# Fitting a nanobody to a mycobacterial GIY-YIG protein

How does a binder grip a surface that mixes greasy patches with charges and exposed backbone? Covering hydrophobic side chains is favorable, but polar groups buried along with them need partners to replace water. A site of loops and short strands on a GIY-YIG nuclease family protein from Mycobacteriales poses this problem. All structures and outcomes here are computer predictions, not measurements.

Target sequence, possibly one domain of the protein: MSHTIIKPTRDEDFYVVYSSVVDAPIRCGSRAELESTYEHAAADRFARADETGTSSKLGWFGWDEQSITVREGFRPDAYPANAWAAVVARTDLRKLCESVDSSGYWNPPEGIVTWEFFDEEDDRG

Starting nanobody: QVQLQESGGGLVQAGGSLRLSCAVSGIPVSFAIMYWYRQAPGKQRELVAIITRFGSTYYADSAKGRFTISRDNTKNTVYLQMDNLKPEDTAVYYCNANHALREYWGQGTQVTVSS

Co-folded model of the target and the binder:
Amino acid sequence: MSHTIIKPTRDEDFYVVYSSVVDAPIRCGSRAELESTYEHAAADRFARADETGTSSKLGWFGWDEQSITVREGFRPDAYPANAWAAVVARTDLRKLCESVDSSGYWNPPEGIVTWEFFDEEDDRG
Amino acid sequence: QVQLQESGGGLVQAGGSLRLSCAVSGIPVSFAIMYWYRQAPGKQRELVAIITRFGSTYYADSAKGRFTISRDNTKNTVYLQMDNLKPEDTAVYYCNANHALREYWGQGTQVTVSS
Repeated sequence: MSHTIIKPTRDEDFYVVYSSVVDAPIRCGSRAELESTYEHAAADRFARADETGTSSKLGWFGWDEQSITVREGFRPDAYPANAWAAVVARTDLRKLCESVDSSGYWNPPEGIVTWEFFDEEDDRG
Repeated sequence: QVQLQESGGGLVQAGGSLRLSCAVSGIPVSFAIMYWYRQAPGKQRELVAIITRFGSTYYADSAKGRFTISRDNTKNTVYLQMDNLKPEDTAVYYCNANHALREYWGQGTQVTVSS
């Protein structure tokens, strides 16, 4: 399993731990908060995230990645029919994370989620 | 308060089976991403299996085909069925929950597989 520390915005002390297994944020906070609570919060990972936008040594989710796929974390009834994932602008990841409700689901402001649908071009009869 | 309590560990001969349980209190298990991890002496903790809130499952390569994660929402419990056990499966097994961008750990249960 791979966790990546994403820095949504260059000039904010805020980071998102993203799981590529569930395609979703699983933790977030300031560097200090994550250093005290997240076991893989090594200094070199934050240094890479500060420099390139990502802790990934392969560059995945770096500054060039403007949109982030989010599959897990919305209420089941929030998914439109045939949607397989949401896409959130990198700079809106903080708003997404801060929208989490007491049941653990995201409840983001309008306009930050774009839904991705299964390709229906080949399916329609 | 969210609490996780593992049980079902023990000593088993190679080729045998064990079923681990993780009883969850404080949240419905369906509100969390649930994980099994394990840690052998002198080794780093490693992922074994995941069950998502939607019920989809994911396994580490070492567990595929032998281990099955499952969830019983009525009992608020997550299971790890471990079949065809090998000595290298010897470890402390931990249940973990990710809920509302927070992480919770159980105390662990020892699994020992004798050759």

Residues are numbered sequentially along each chain, not by an antibody scheme. The nanobody's CDR1 touches target V22 and S103, its CDR2 reaches V21, E72 and Y79, and its CDR3 lies against the strand carrying I26 and R27. Each variant is compared with the parent, the best design so far. All mutations are in the binder.

## 1. I50W

With I50W in CDR2, the modelled interface deteriorates sharply. I50 packs against target V21, but the tryptophan variant cannot be placed on the target with confidence. The large, rigid indole may not fit where a compact branched chain does.

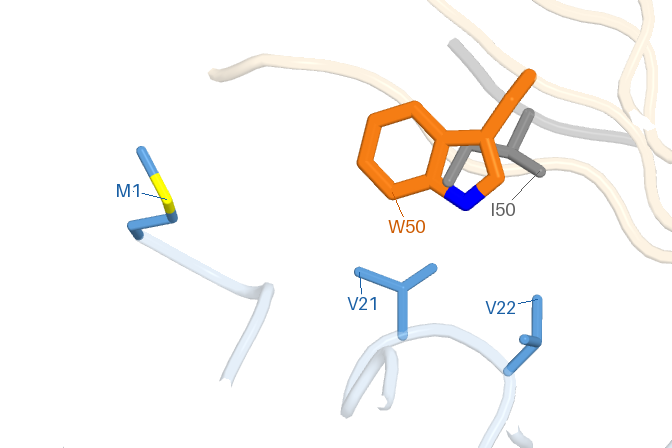
I50W near target M1, V21 and V22, with the old side chain gray, the new one orange and target residues blue. Dashes in these pictures mark polar contacts in a single prediction; only those that persist from model to model count as bonds in the text.

## 2. F54Y and N98L

Pairing F54Y in CDR2 with N98L in CDR3 makes the modelled interface deteriorate badly. F54 rests on target P76 and Y79, while N98 touches target I26 and hydrogen-bonds to its backbone. The variant has no reliable pose. Leucine's side chain cannot make that bond, and tyrosine adds a hydroxyl to accommodate, so either could be responsible.

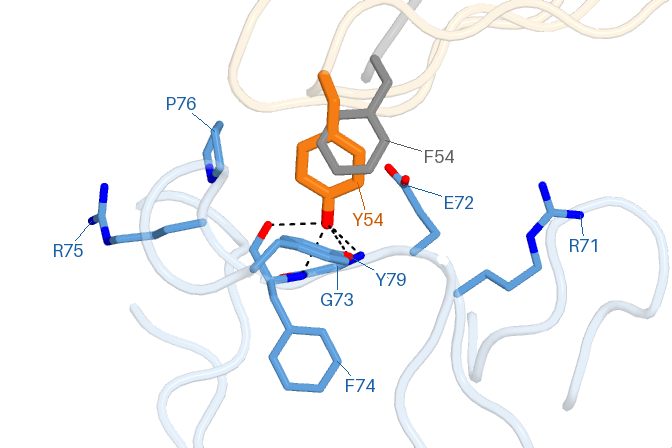
F54Y beside the target stretch from R71 to P76, and Y79.

## 3. F31Y and I50F

A large deterioration of the modelled interface follows F31Y in CDR1 together with I50F. The parent residues contact target S103 and V21, respectively, and the variant's placement is uncertain. A ring at position 50 again accompanies a loss, although F31Y may contribute.

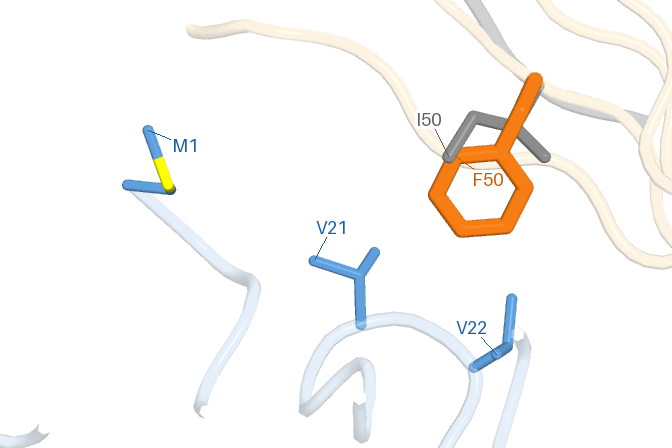
I50F near target M1, V21 and V22.

## 4. F31H

F31H improves the modelled interface greatly. Phenylalanine only leans on target S103, whereas histidine hydrogen-bonds to the S103 backbone and to target Y105, against which it also packs. A ring with polar nitrogens seems to suit this loop, outweighing a lost bond from binder R53 to the target G104 backbone. This variant becomes the parent.

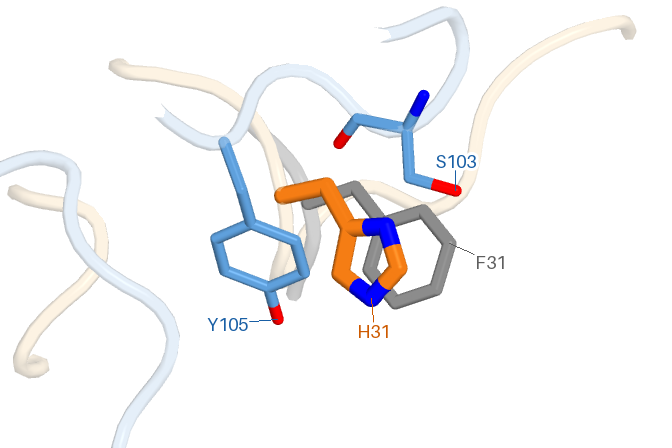
F31H with target S103 and Y105.

## 5. T52H

The modelled interface deteriorates steeply with T52H in CDR2. Both residues touch target V22 and hydrogen-bond to target E72, and histidine also packs on E72. Nearby, binder I33 gains contact with E72 as F54 loses it, and R53 regains its G104 bond. These contacts do not explain so large a loss.

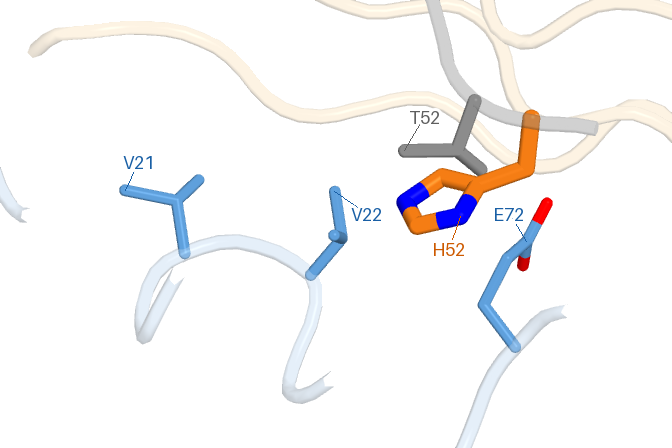
T52H with target V21, V22 and E72.

## 6. Y35V

Under Y35V in CDR1, the modelled interface deteriorates. Tyrosine only grazes target I26, and valine makes no lasting contact. The wider changes are in CDR3: N98 loses its hold on I26, and L101 loses a backbone hydrogen bond to target R27. Y35 may therefore help position that loop.

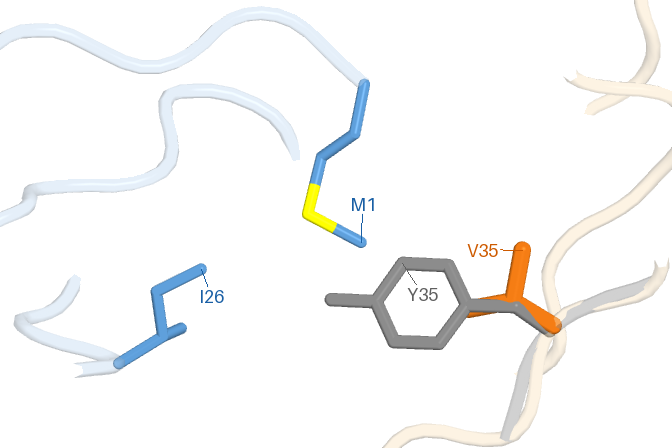
Y35V near target M1 and I26.

## 7. H31Y and F54H

H31Y with F54H causes the modelled interface to deteriorate severely. Y31 merely touches target S103, giving up histidine's two hydrogen bonds and its packing on Y105. H54 trades packing on target E72 and Y79 for a hydrogen bond to E72, while binder T52 loses its own. Either mutation could account for the decline.

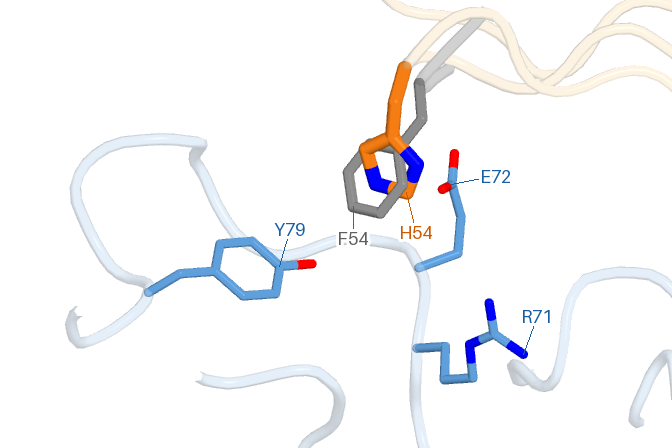
F54H with target R71, E72 and Y79.

## 8. L101A

After L101A in CDR3, the modelled interface deteriorates drastically. Leucine nestles among target P25, I26, R27, C97, V100 and W106, and the alanine variant yields no dependable pose. A methyl group probably leaves this largely hydrophobic pocket unfilled.

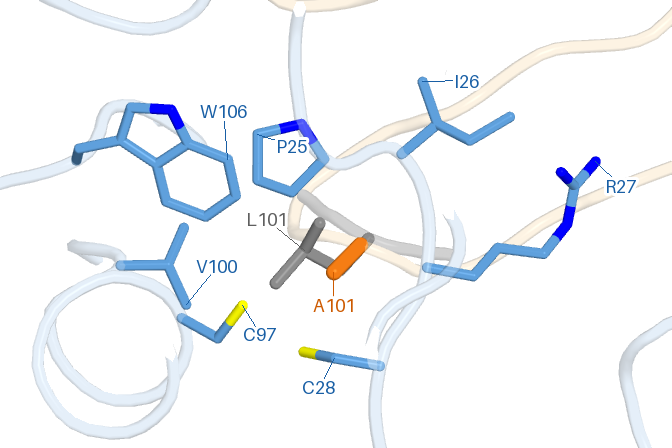
L101A among target P25, I26, R27, C28, C97, V100 and W106.

## 9. A100Y

A100Y, also in CDR3, brings a marked deterioration of the modelled interface. Alanine just brushes target V100, D101 and G104, and with tyrosine the complex cannot be confidently modelled. Light contact need not mean spare room: the ring may crowd the target loop.

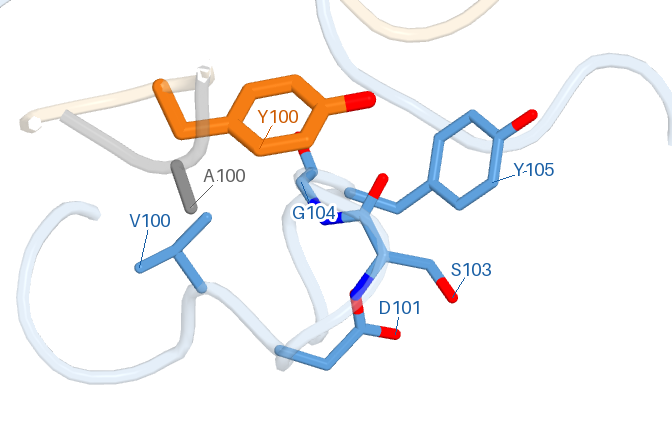
A100Y, laid onto the parent's pose, near target V100, D101, S103, G104 and Y105.

## 10. F54L and S56R

When F54L and S56R are combined in CDR2, the modelled interface improves. Leucine keeps the contact with target Y79 but drops that with E72. Serine has no steady partner, whereas arginine hydrogen-bonds to the backbone of target R71, despite their like charges. Binder H99 and L101 each lose a packing contact, and I33 gains one. This comparison cannot divide the credit, and both mutations pass into the new parent.

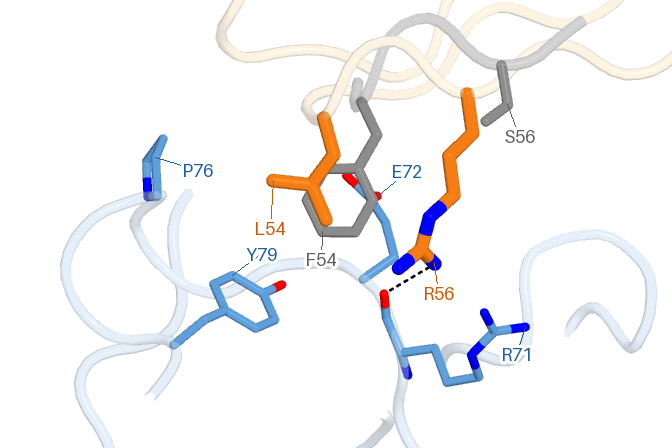
F54L and S56R with target R71, E72, P76 and Y79.

## 11. H31F

Reverting with H31F makes the modelled interface deteriorate strongly. Phenylalanine packs on target S103 and Y105 but cannot reproduce histidine's hydrogen bond to the S103 backbone. Since ring contact survives, polar bonding is the likely source of histidine's advantage.

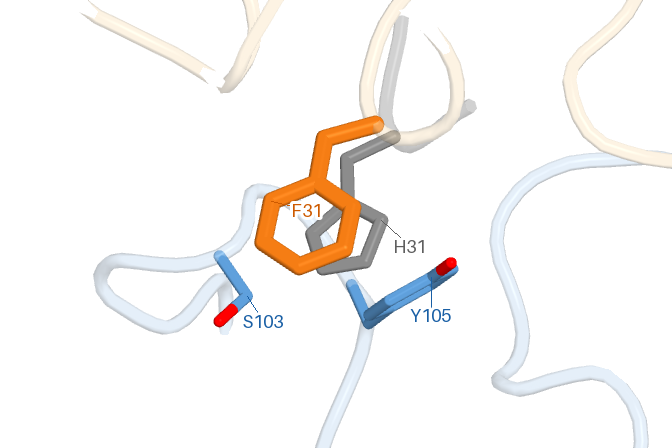
H31F with target S103 and Y105.

## 12. L54F

The modelled interface deteriorates heavily on the reversion L54F. Phenylalanine adds contact with target E72 to that with Y79, but binder R56 loses its bond to the target R71 backbone. Leucine thus matters when R56 is present, perhaps because it leaves the arginine room to settle.

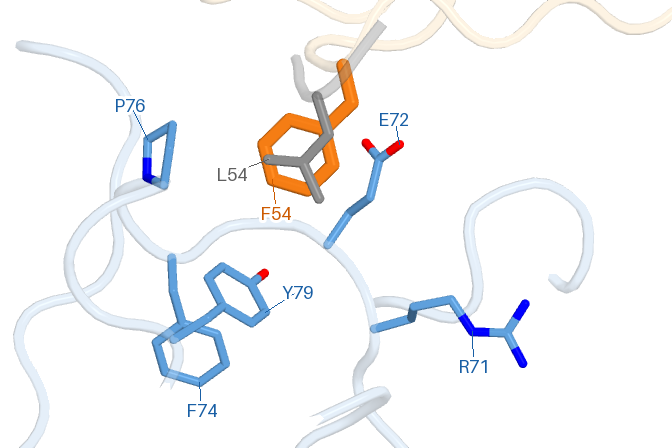
L54F with target R71, E72, F74, P76 and Y79.

## 13. L101F

L101F leaves the modelled interface essentially unchanged. Phenylalanine keeps leucine's packing on target I26, R27, C97 and W106 and adds P25, C28 and V100, but the backbone hydrogen bond to R27 disappears. The pocket apparently accepts a larger hydrophobe without rewarding it, so the parent keeps leucine.

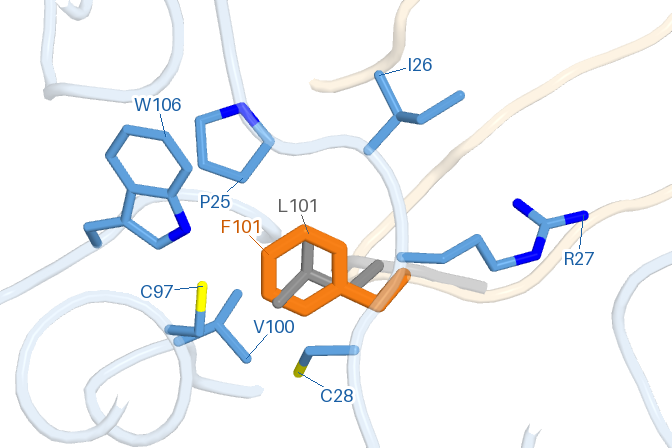
L101F among target P25, I26, R27, C28, C97, V100 and W106.

## 14. R53Q

With R53Q in CDR2, the modelled interface improves. Glutamine gives up arginine's salt bridge to target E72 and its packing there and on G73. It keeps the main-chain bond to E72 and hydrogen-bonds to the backbones of target G73 and G104, so a shorter, neutral amide appears to link these two loops well. Binder H31 also regains its bond to Y105, and R56 switches from the backbone of target R71 to that of V22. The mutation is carried forward.

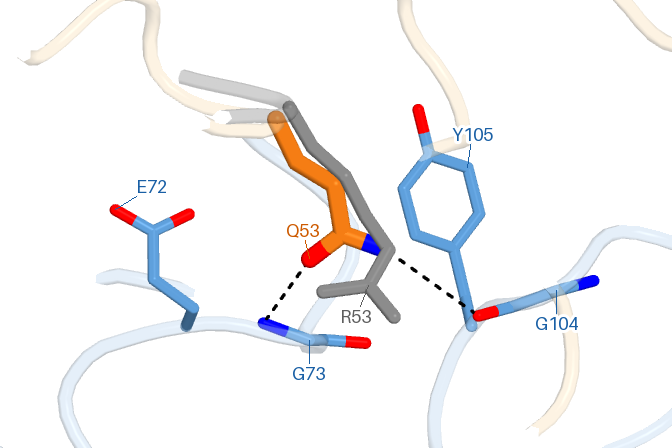
R53Q with target E72, G73, G104 and Y105.

## 15. L54P and Y58G

Together, L54P and Y58G in CDR2 make the modelled interface deteriorate sharply. Proline touches target P76 in place of E72 and Y79, and it lacks the backbone NH that could bond to E72. Glycine forfeits tyrosine's packing and hydrogen bond at target V21. Neighboring Q53 also loses its bond to E72, suggesting a shifted loop, but the two mutations' effects cannot be separated.

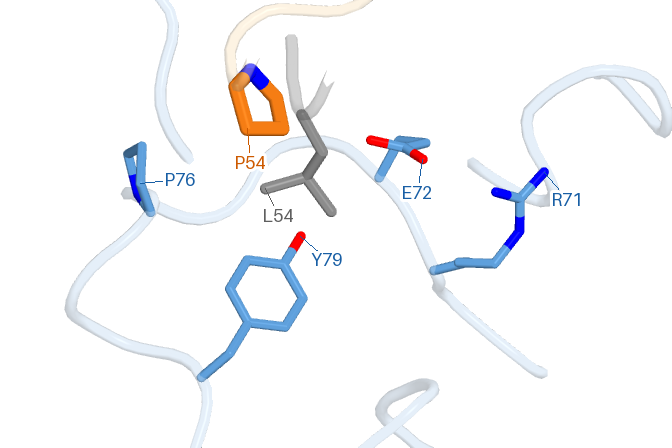
L54P with target R71, E72, P76 and Y79.

## 16. N98F

The modelled interface deteriorates with N98F. Phenylalanine spreads across target H3, I26 and R27 but lacks asparagine's hydrogen bond to the I26 backbone, and binder R56 loses its bond to V22. Extra packing seems a poor substitute for a polar partner on this strand.

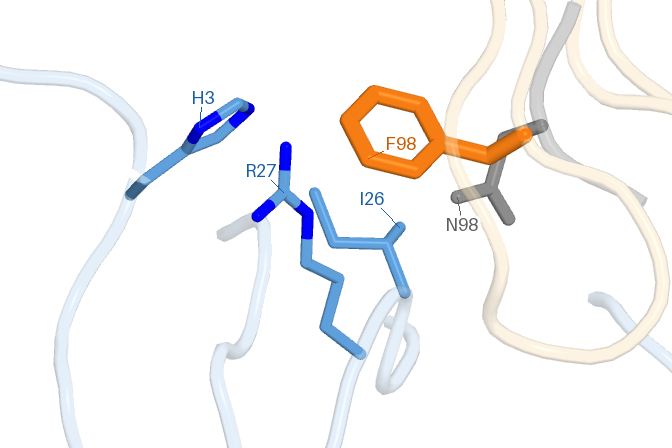
N98F with target H3, I26 and R27.

## 17. S30N

S30N in CDR1 makes no appreciable difference to the modelled interface. Both residues only skim target Y105, and binder Y37 gains a contact with target M1. Position 30 appears peripheral, and serine stays.

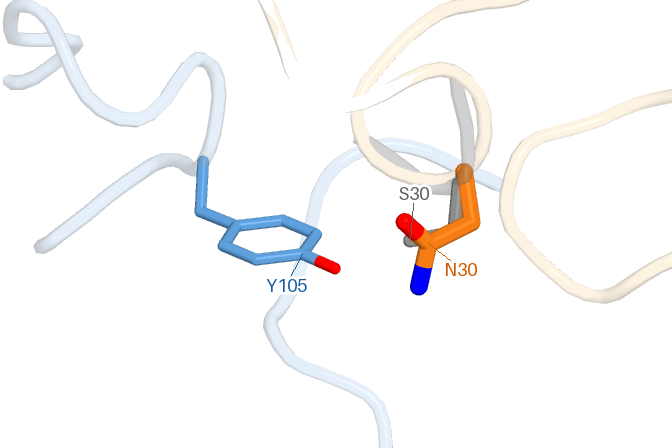
S30N near target Y105.

## What this target favors

The best design is variant 14, carrying F31H, R53Q, F54L and S56R. Its interface is confidently predicted and greatly improved over the starting model.

Final nanobody: QVQLQESGGGLVQAGGSLRLSCAVSGIPVSHAIMYWYRQAPGKQRELVAIITQLGRTYYADSAKGRFTISRDNTKNTVYLQMDNLKPEDTAVYYCNANHALREYWGQGTQVTVSS

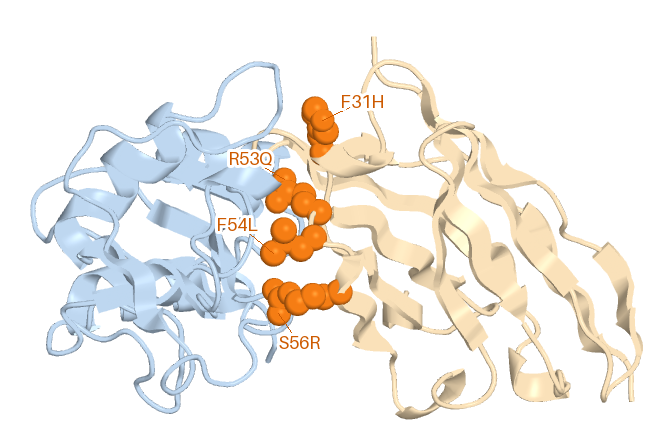
The final complex, with the target pale blue, the binder pale orange and side chains that differ from the start as orange spheres.

The predictions favor polar side chains that pair with the target's backbone: binder H31 with S103, Q53 with G73 and G104, and N98 with I26. They also favor a substantial hydrophobe, leucine or phenylalanine, at binder position 101, in the pocket lined by target I26, C97 and W106.

In CDR2, the preferred arrangement has compact I50 and T52 against target V22, with L54 on Y79 and Y58 on V21. Binder R56, kept alongside L54, ends up in a salt bridge with target E72. Binder R45 and E103 pair with target E39 and R27, although those positions are untested.

The models argue against bulky rings at binder positions 50, 52 and 100, phenylalanine at 54 alongside R56, and trimming Y35 or L101. At positions 31 and 98, they favor keeping a hydrogen bond to the target's backbone over nonpolar packing alone.